# Editing a minibinder against a bacterial four-helix bundle

The surface this binder covers runs from the target's N-terminal segment across neighboring helices to its C-terminal end, mixing aromatic and aliphatic side chains with charged ones. The target is a bacterial four-helix bundle protein, and the binder has 63 residues in three helices. All structures and effects on binding described here are computed rather than measured.

Target sequence: MGNYLSFEETPVWKKAHALILDIYKFTSKFPKEEQFALTSQLRRAAVSIEANIAESFGRFHFPDRLNFFYHARGSLEETKSHLLLSKDLGYLNQEDFGRLRSSAEQIGMDLNRVIATTRSKKDEQ

Starting binder: DLERKIEIAKQIARDYVEEGYSEDDLIIDVALFASSSDTSDEELEEIAEAALAEFRRAKRARR

Here is the predicted structure of the unmutated complex.
Amino acid sequence: MGNYLSFEETPVWKKAHALILDIYKFTSKFPKEEQFALTSQLRRAAVSIEANIAESFGRFHFPDRLNFFYHARGSLEETKSHLLLSKDLGYLNQEDFGRLRSSAEQIGMDLNRVIATTRSKKDEQ
Amino acid sequence: DLERKIEIAKQIARDYVEEGYSEDDLIIDVALFASSSDTSDEELEEIAEAALAEFRRAKRARR
Repeated sequence: MGNYLSFEETPVWKKAHALILDIYKFTSKFPKEEQFALTSQLRRAAVSIEANIAESFGRFHFPDRLNFFYHARGSLEETKSHLLLSKDLGYLNQEDFGRLRSSAEQIGMDLNRVIATTRSKKDEQ
Repeated sequence: DLERKIEIAKQIARDYVEEGYSEDDLIIDVALFASSSDTSDEELEEIAEAALAEFRRAKRARR
């Protein structure tokens, strides 16, 4: 059975982690002039997705625990914006952009389901 | 499958009663466990409801 309380065992964290690894792989090939601009901004936004999910595990018993999932969702939208820019600048081809966008959309669905289920059950209390 | 996910969620609920964790933490963690794309919204609702019912049952039993 194992302890399911660890953040790295959750499906949404695993998906975010996989997306981040792909982003590092693709951004390593971006033009060098982007190193401290788009590359750095995209990587930071993506890393924040999983960081907020993990941080919620340090906030048991806090009434604001859900806020970390809202922040993760915000960072996910920022990541999508940077990915779209990367495609439009020609740094990602359409096929690679499509795969990354699909991965991001699945993470968003998982985050929205966590938030919605939690709010729904609290409202029924 | 769904039956297995429900049993895992019920065990989490029982563990949370024993550890003194809240219903809010339970609901969040059960949703995190079961929110993957291979679980339908209906299935997720059923898993969460079963966990909550089990938590409340186990808490009453400790009185």

Each candidate is made from, and compared with, the current lead, initially the starting binder.

## 1. A48M

It is through A48M that the binder is modified, and its predicted affinity rises. Position 48, in helix 3, rests against target Lys121 before and after. The longer methionine probably covers more of the lysine's hydrocarbon stem. This candidate becomes the current lead.

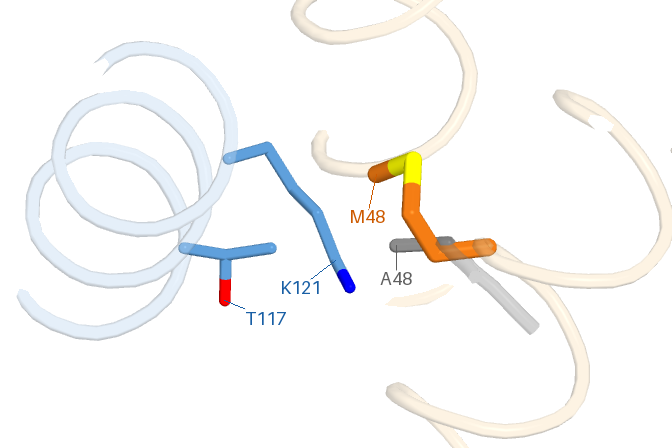
A48M beside target Thr117 and Lys121, with the old side chain gray, the new one orange and target residues blue. Dashes in these pictures mark polar contacts in a single prediction; a bond that most other predictions lack is treated as absent in the text.

## 2. E49D

As far as predicted binding goes, E49D is neutral. In helix 3, the shorter aspartate keeps the salt bridge to target Lys121 and avoids the like charge of target Glu124. Elsewhere, binder Asp25 loses contact with target Phe60. The edit is not kept.

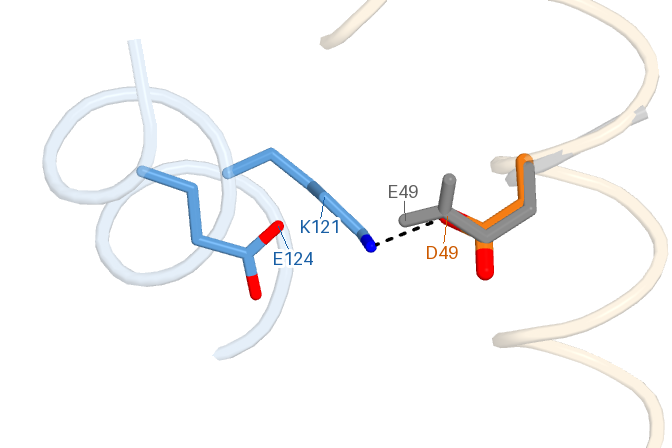
E49D with target Lys121 and Glu124.

## 3. S35V

The S35V variant is predicted to bind the target better. Serine, in the loop after helix 2, only grazes the surface, whereas valine settles against target Asp110, Arg113 and Val114. The added nonpolar contact seems to outweigh lost packing elsewhere with target Phe60 and Thr117. The edit is carried forward.

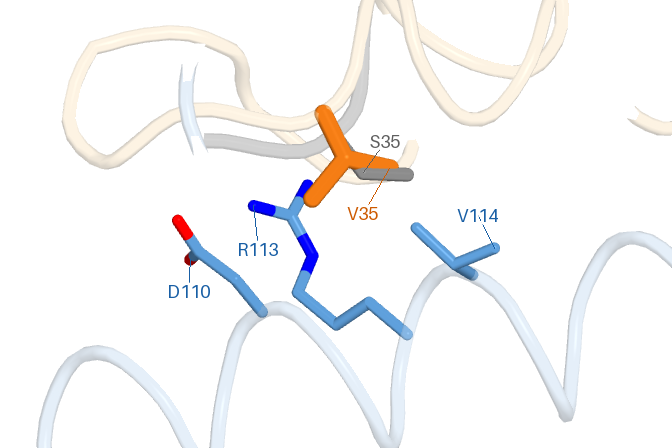
S35V with target Asp110, Arg113 and Val114.

## 4. D15L

With D15L, the binder's computed affinity holds steady. Aspartate in helix 1 brushes target Met1 and Asn3, while leucine lies against Met1. Other contacts are both gained and lost, perhaps an even trade. The current lead stands.

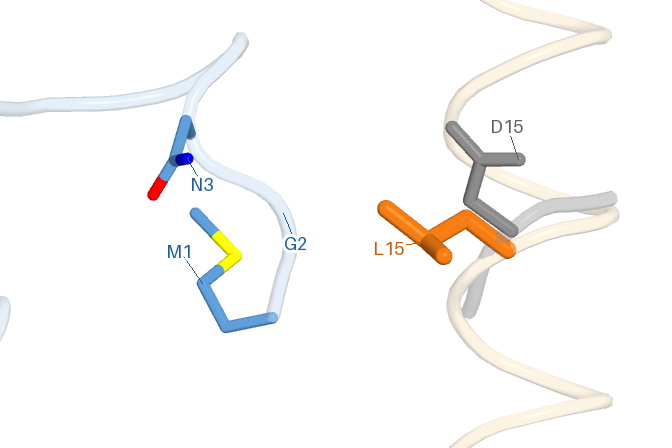
D15L with target Met1, Gly2 and Asn3.

## 5. I12L/D25Q/I28V

For modelled binding, I12L/D25Q/I28V is beneficial. In helix 1, Leu12 reaches target Tyr4 and Leu5, where isoleucine made no lasting contact. In helix 2, Gln25 gives up a salt bridge to target Arg65, while Val28 retains target Phe62, Arg65 and Phe69 and adds Thr118. Better hydrophobic fit may repay the lost bridge, but no single edit can be credited. All three are kept.

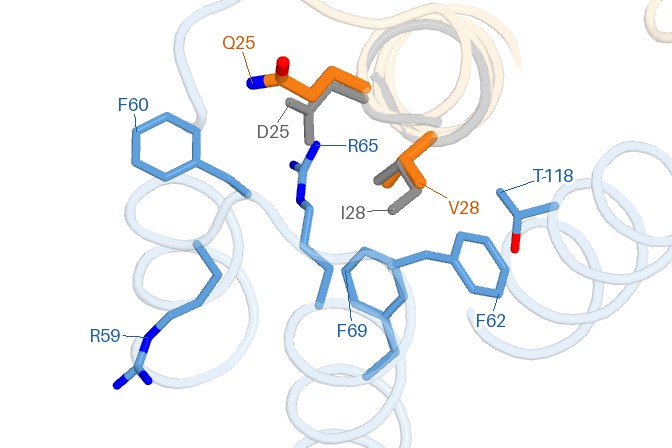
I28V and D25Q with target residues including Phe60, Phe62, Arg65, Phe69 and Thr118.

## 6. E49D

Made from the updated lead, the E49D variant is expected to bind about as well. Aspartate again holds target Lys121 and avoids target Glu124. However, binder Glu45 now approaches that same acid and binder Leu12 loses target Leu5, which may cancel any relief. Glutamate stays.

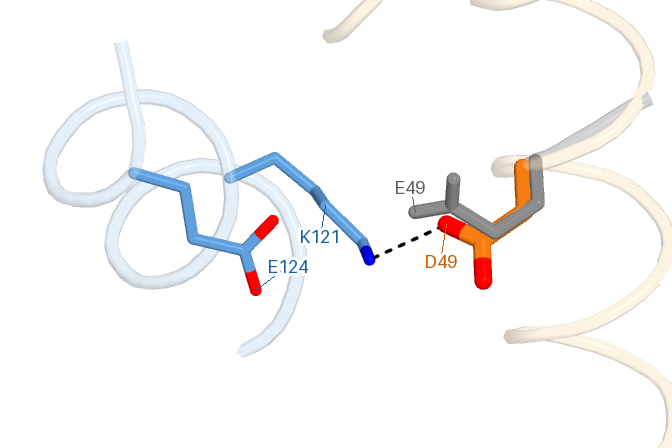
E49D beside target Lys121 and Glu124.

## 7. L26V/S37Q

The binder is modified through L26V/S37Q, and its predicted affinity rises. Position 26 in helix 2 makes no persistent target contact with either side chain. Loop residue 37 skims target Lys15 and Asp110, and as glutamine also Gln106. Elsewhere, binder Leu52 gains target Lys121, binder Ala31 loses target Val114, and binder Glu45 nears target Glu124. These shifts do not clearly explain the gain. Both edits join the current lead.

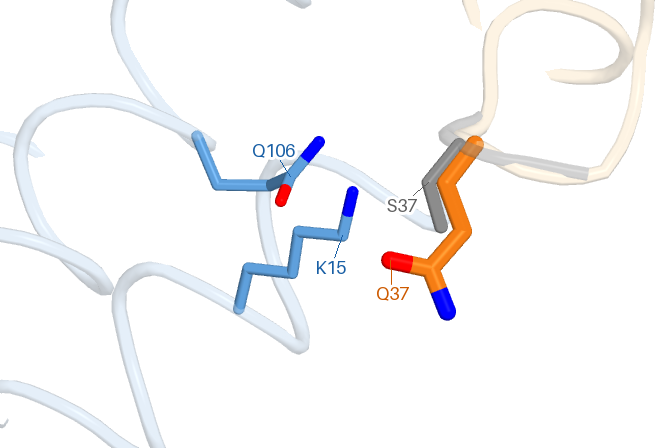
S37Q with target Lys15 and Gln106.

## 8. D15E/T39S

As far as predicted binding goes, D15E/T39S is severely detrimental. In the current lead, Asp15 hydrogen-bonds to target Asn3, and loop residue Thr39 makes a backbone hydrogen bond to target Arg113. The edited binder cannot be placed reliably on the target, so contacts cannot show why these conservative edits cost so much together. Both are dropped.

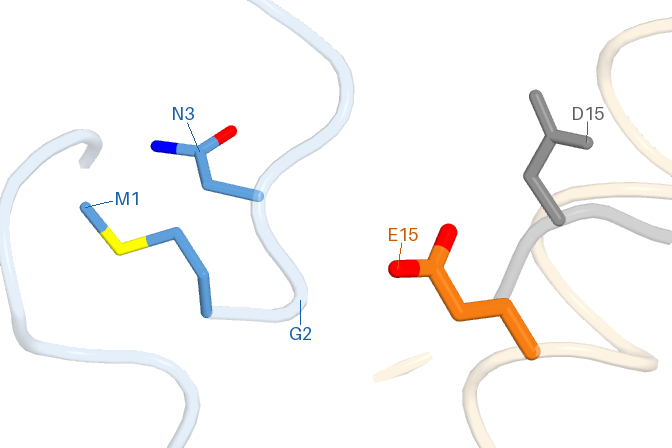
D15E with target Met1, Gly2 and Asn3.

## 9. D24R

The D24R variant is predicted to bind far worse. Aspartate in helix 2 forms a salt bridge with target Lys122 and a hydrogen bond with target Gln125. Arginine still touches target Phe62 and Lys122 but makes neither bond, and binder Glu23 also loses its bond to Gln125. Replacing attraction to the lysine with repulsion is the likely cause. Aspartate stays.

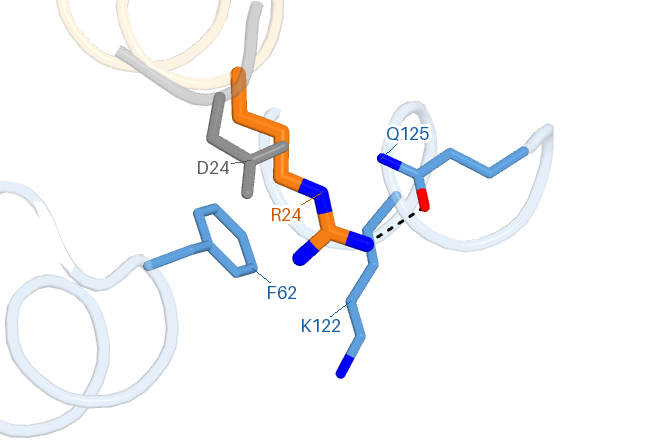
D24R with target Phe62, Lys122 and Gln125.

## 10. E49A

With E49A, modelled affinity holds steady. Alanine removes both the salt bridge to target Lys121 and the like-charge approach to target Glu124, so the two effects may roughly cancel. The current lead is unchanged.

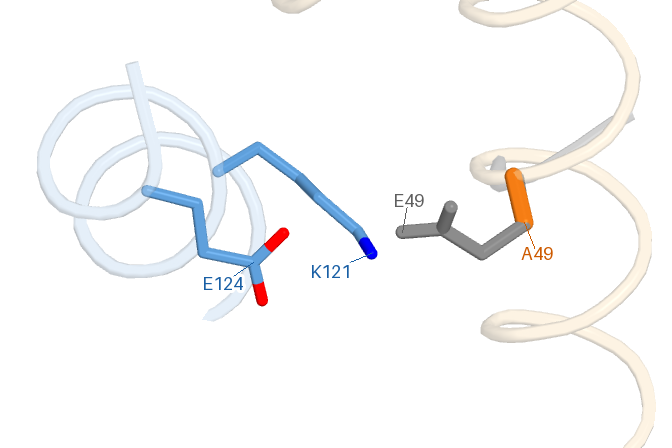
E49A with target Lys121 and Glu124.

## 11. E19A

For computed binding, E19A is neutral. Glutamate in helix 1 touches target Gly2 and hydrogen-bonds to its backbone, and alanine does neither. Binder Ser40 gains a backbone hydrogen bond to target Arg113, which may compensate, or a bond at the chain's end may simply be worth little. The edit is not adopted.

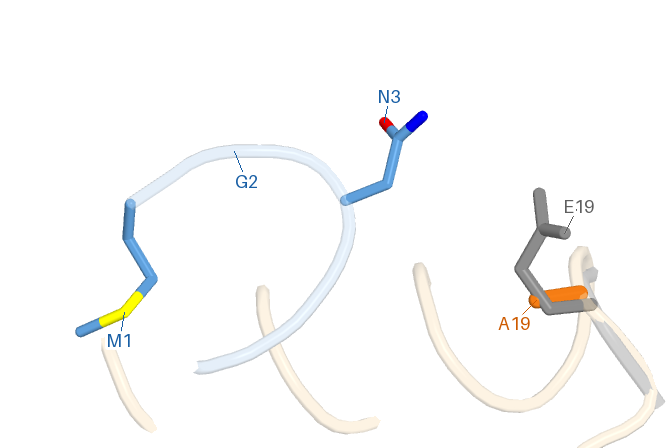
E19A with target Met1, Gly2 and Asn3.

## 12. D15Q

The D15Q variant is predicted to bind about as well. Glutamine remains against target Asn3 without aspartate's hydrogen bond. Together with D15L, this suggests that position 15 needs neither that bond nor a charge. The current lead stands.

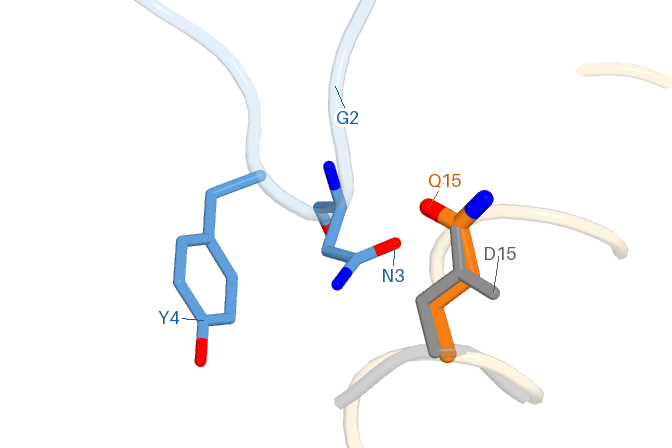
D15Q with target Gly2, Asn3 and Tyr4.

## 13. F33I/E45Y/E49D

It is through F33I/E45Y/E49D that the binder is modified, and its expected affinity falls. Ile33 in helix 2 keeps target Leu5 and adds Glu9. Tyr45 in helix 3 trades a salt bridge to target Lys121 for packing against target Thr117, Ser120 and Lys121. Binder Asp49 keeps glutamate's contacts, while binder Asp24 loses its bond to target Gln125. Since E49D alone was neutral in earlier leads, the lost ring at 33 or the lost charge at 45 is the likelier cause, though neither is isolated. None is kept.

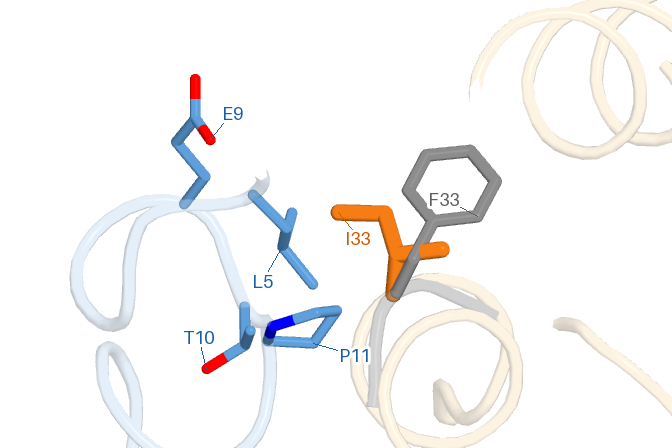
F33I with target Leu5, Glu9, Thr10 and Pro11.

## 14. L32T/L44M

As far as predicted binding goes, L32T/L44M is strongly detrimental. Leu32 in helix 2 sits among target Thr10, Phe57, Phe69 and Val114, and Leu44 in helix 3 meets target Thr117. After the edits, no dependable arrangement of the complex emerges. Small, polar threonine plausibly suits the hydrophobic patch poorly, but L44M may contribute. Both are discarded.

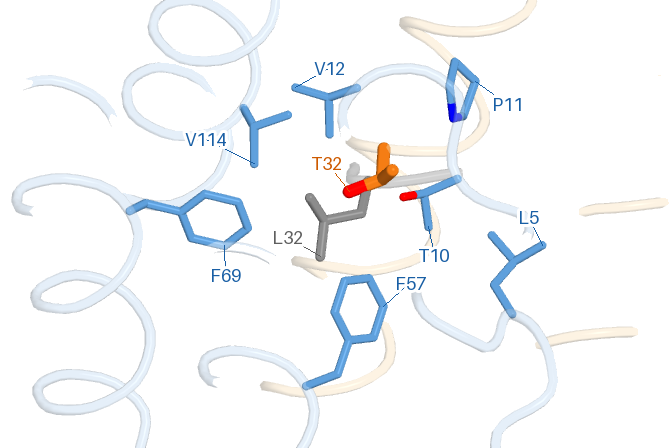
L32T with target residues including Thr10, Phe57, Phe69 and Val114.

## 15. L32V

The L32V variant is computed to bind worse. Valine touches the same target residues as leucine, so the partners alone do not explain the loss. Being shorter and branched nearer the backbone, it probably fills the space less well, and it is generally less favorable in a helix. Leucine stays.

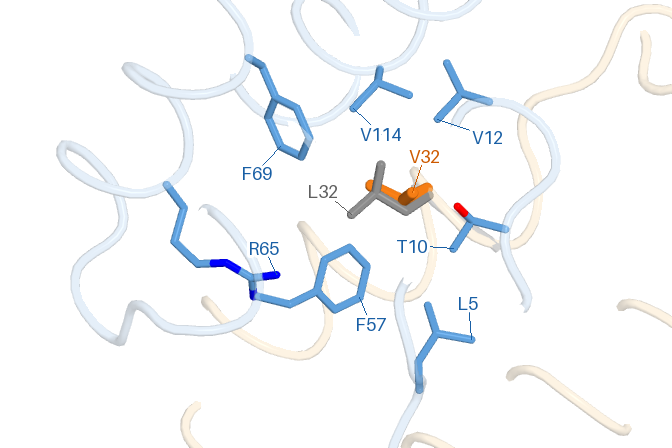
L32V with target residues including Thr10, Phe57, Phe69 and Val114.

## 16. L32H/S40Y

With L32H/S40Y, predicted affinity falls sharply. Polar histidine replaces the leucine facing target Phe57 and Phe69, and bulky tyrosine replaces a loop serine that only brushes target Arg113. The binder's placement becomes uncertain. Disruption at position 32 would fit the previous two candidates, but S40Y is not tested alone. Neither is kept.

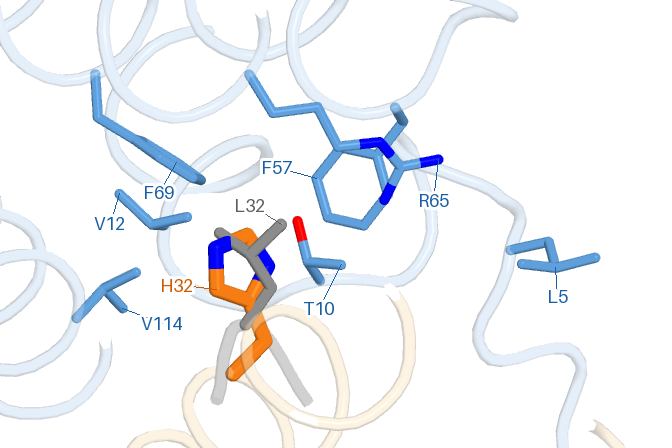
L32H with target residues including Thr10, Phe57, Phe69 and Val114.

## 17. I27H/D29K

For modelled binding, I27H/D29K is highly detrimental. Both positions lie in helix 2. His27 keeps isoleucine's partners, target Thr118 and Lys121. Binder Lys29 meets target Phe57, giving up aspartate's contact with target Leu5 and salt bridge to target Arg65. Elsewhere, contacts with target Leu5, Lys122 and Gln125 are lost, while a hydrogen bond to target Gln106 appears. Charge reversal near the arginine is a plausible cause, although histidine may share the blame. The edits are dropped.

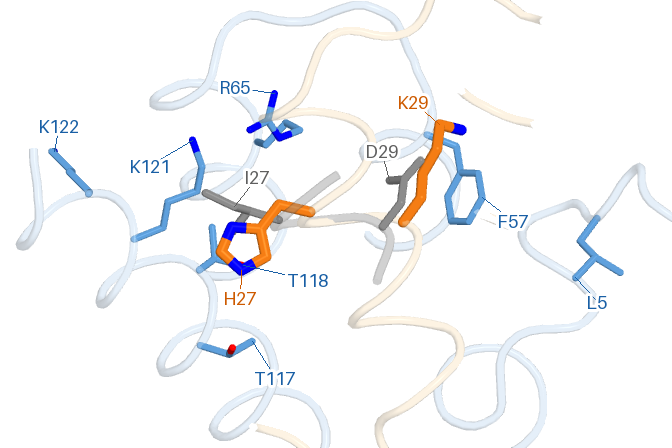
I27H/D29K with target residues including Leu5, Phe57, Arg65, Thr118 and Lys121.

## The resulting design

Candidate 7 is the best overall. It carries I12L/D25Q/L26V/I28V/S35V/S37Q/A48M and is predicted to bind far better than the starting binder, with a confidently modelled interface.

Final binder: DLERKIEIAKQLARDYVEEGYSEDQVIVDVALFAVSQDTSDEELEEIMEAALAEFRRAKRARR

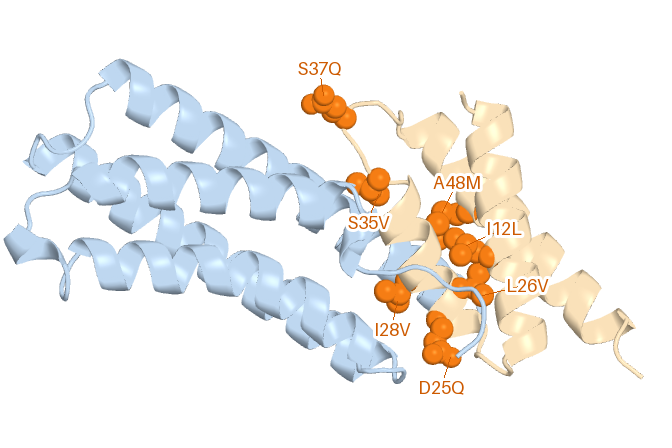
The final complex, with the target pale blue, the binder pale orange and side chains that differ from the start as orange spheres.

## What this target wants from a binder

The predictions favor a hydrophobic center on helix 2, with binder Leu32 against target Phe57, Phe69 and Val114, flanked by binder Ile27, Val28 and Phe33. They also reward extending the nonpolar contact. Binder Val35 and Met48 each help as single edits, whereas Leu12 and Val28 are supported only as part of a group.

Around this center, the predictions favor acids facing the target's basic residues. The clearest case is binder Asp24 at target Lys122, with less direct support for binder Asp29 at target Arg65 and binder Glu45 at target Lys121. Binder positions 15, 19 and 49 tolerate the single edits tried, so not every polar contact appears essential.

The changes to avoid, on these predictions, are a smaller or polar side chain at binder position 32, a positive charge at 24 and probably at 29, and the combinations D15E/T39S and F33I/E45Y/E49D.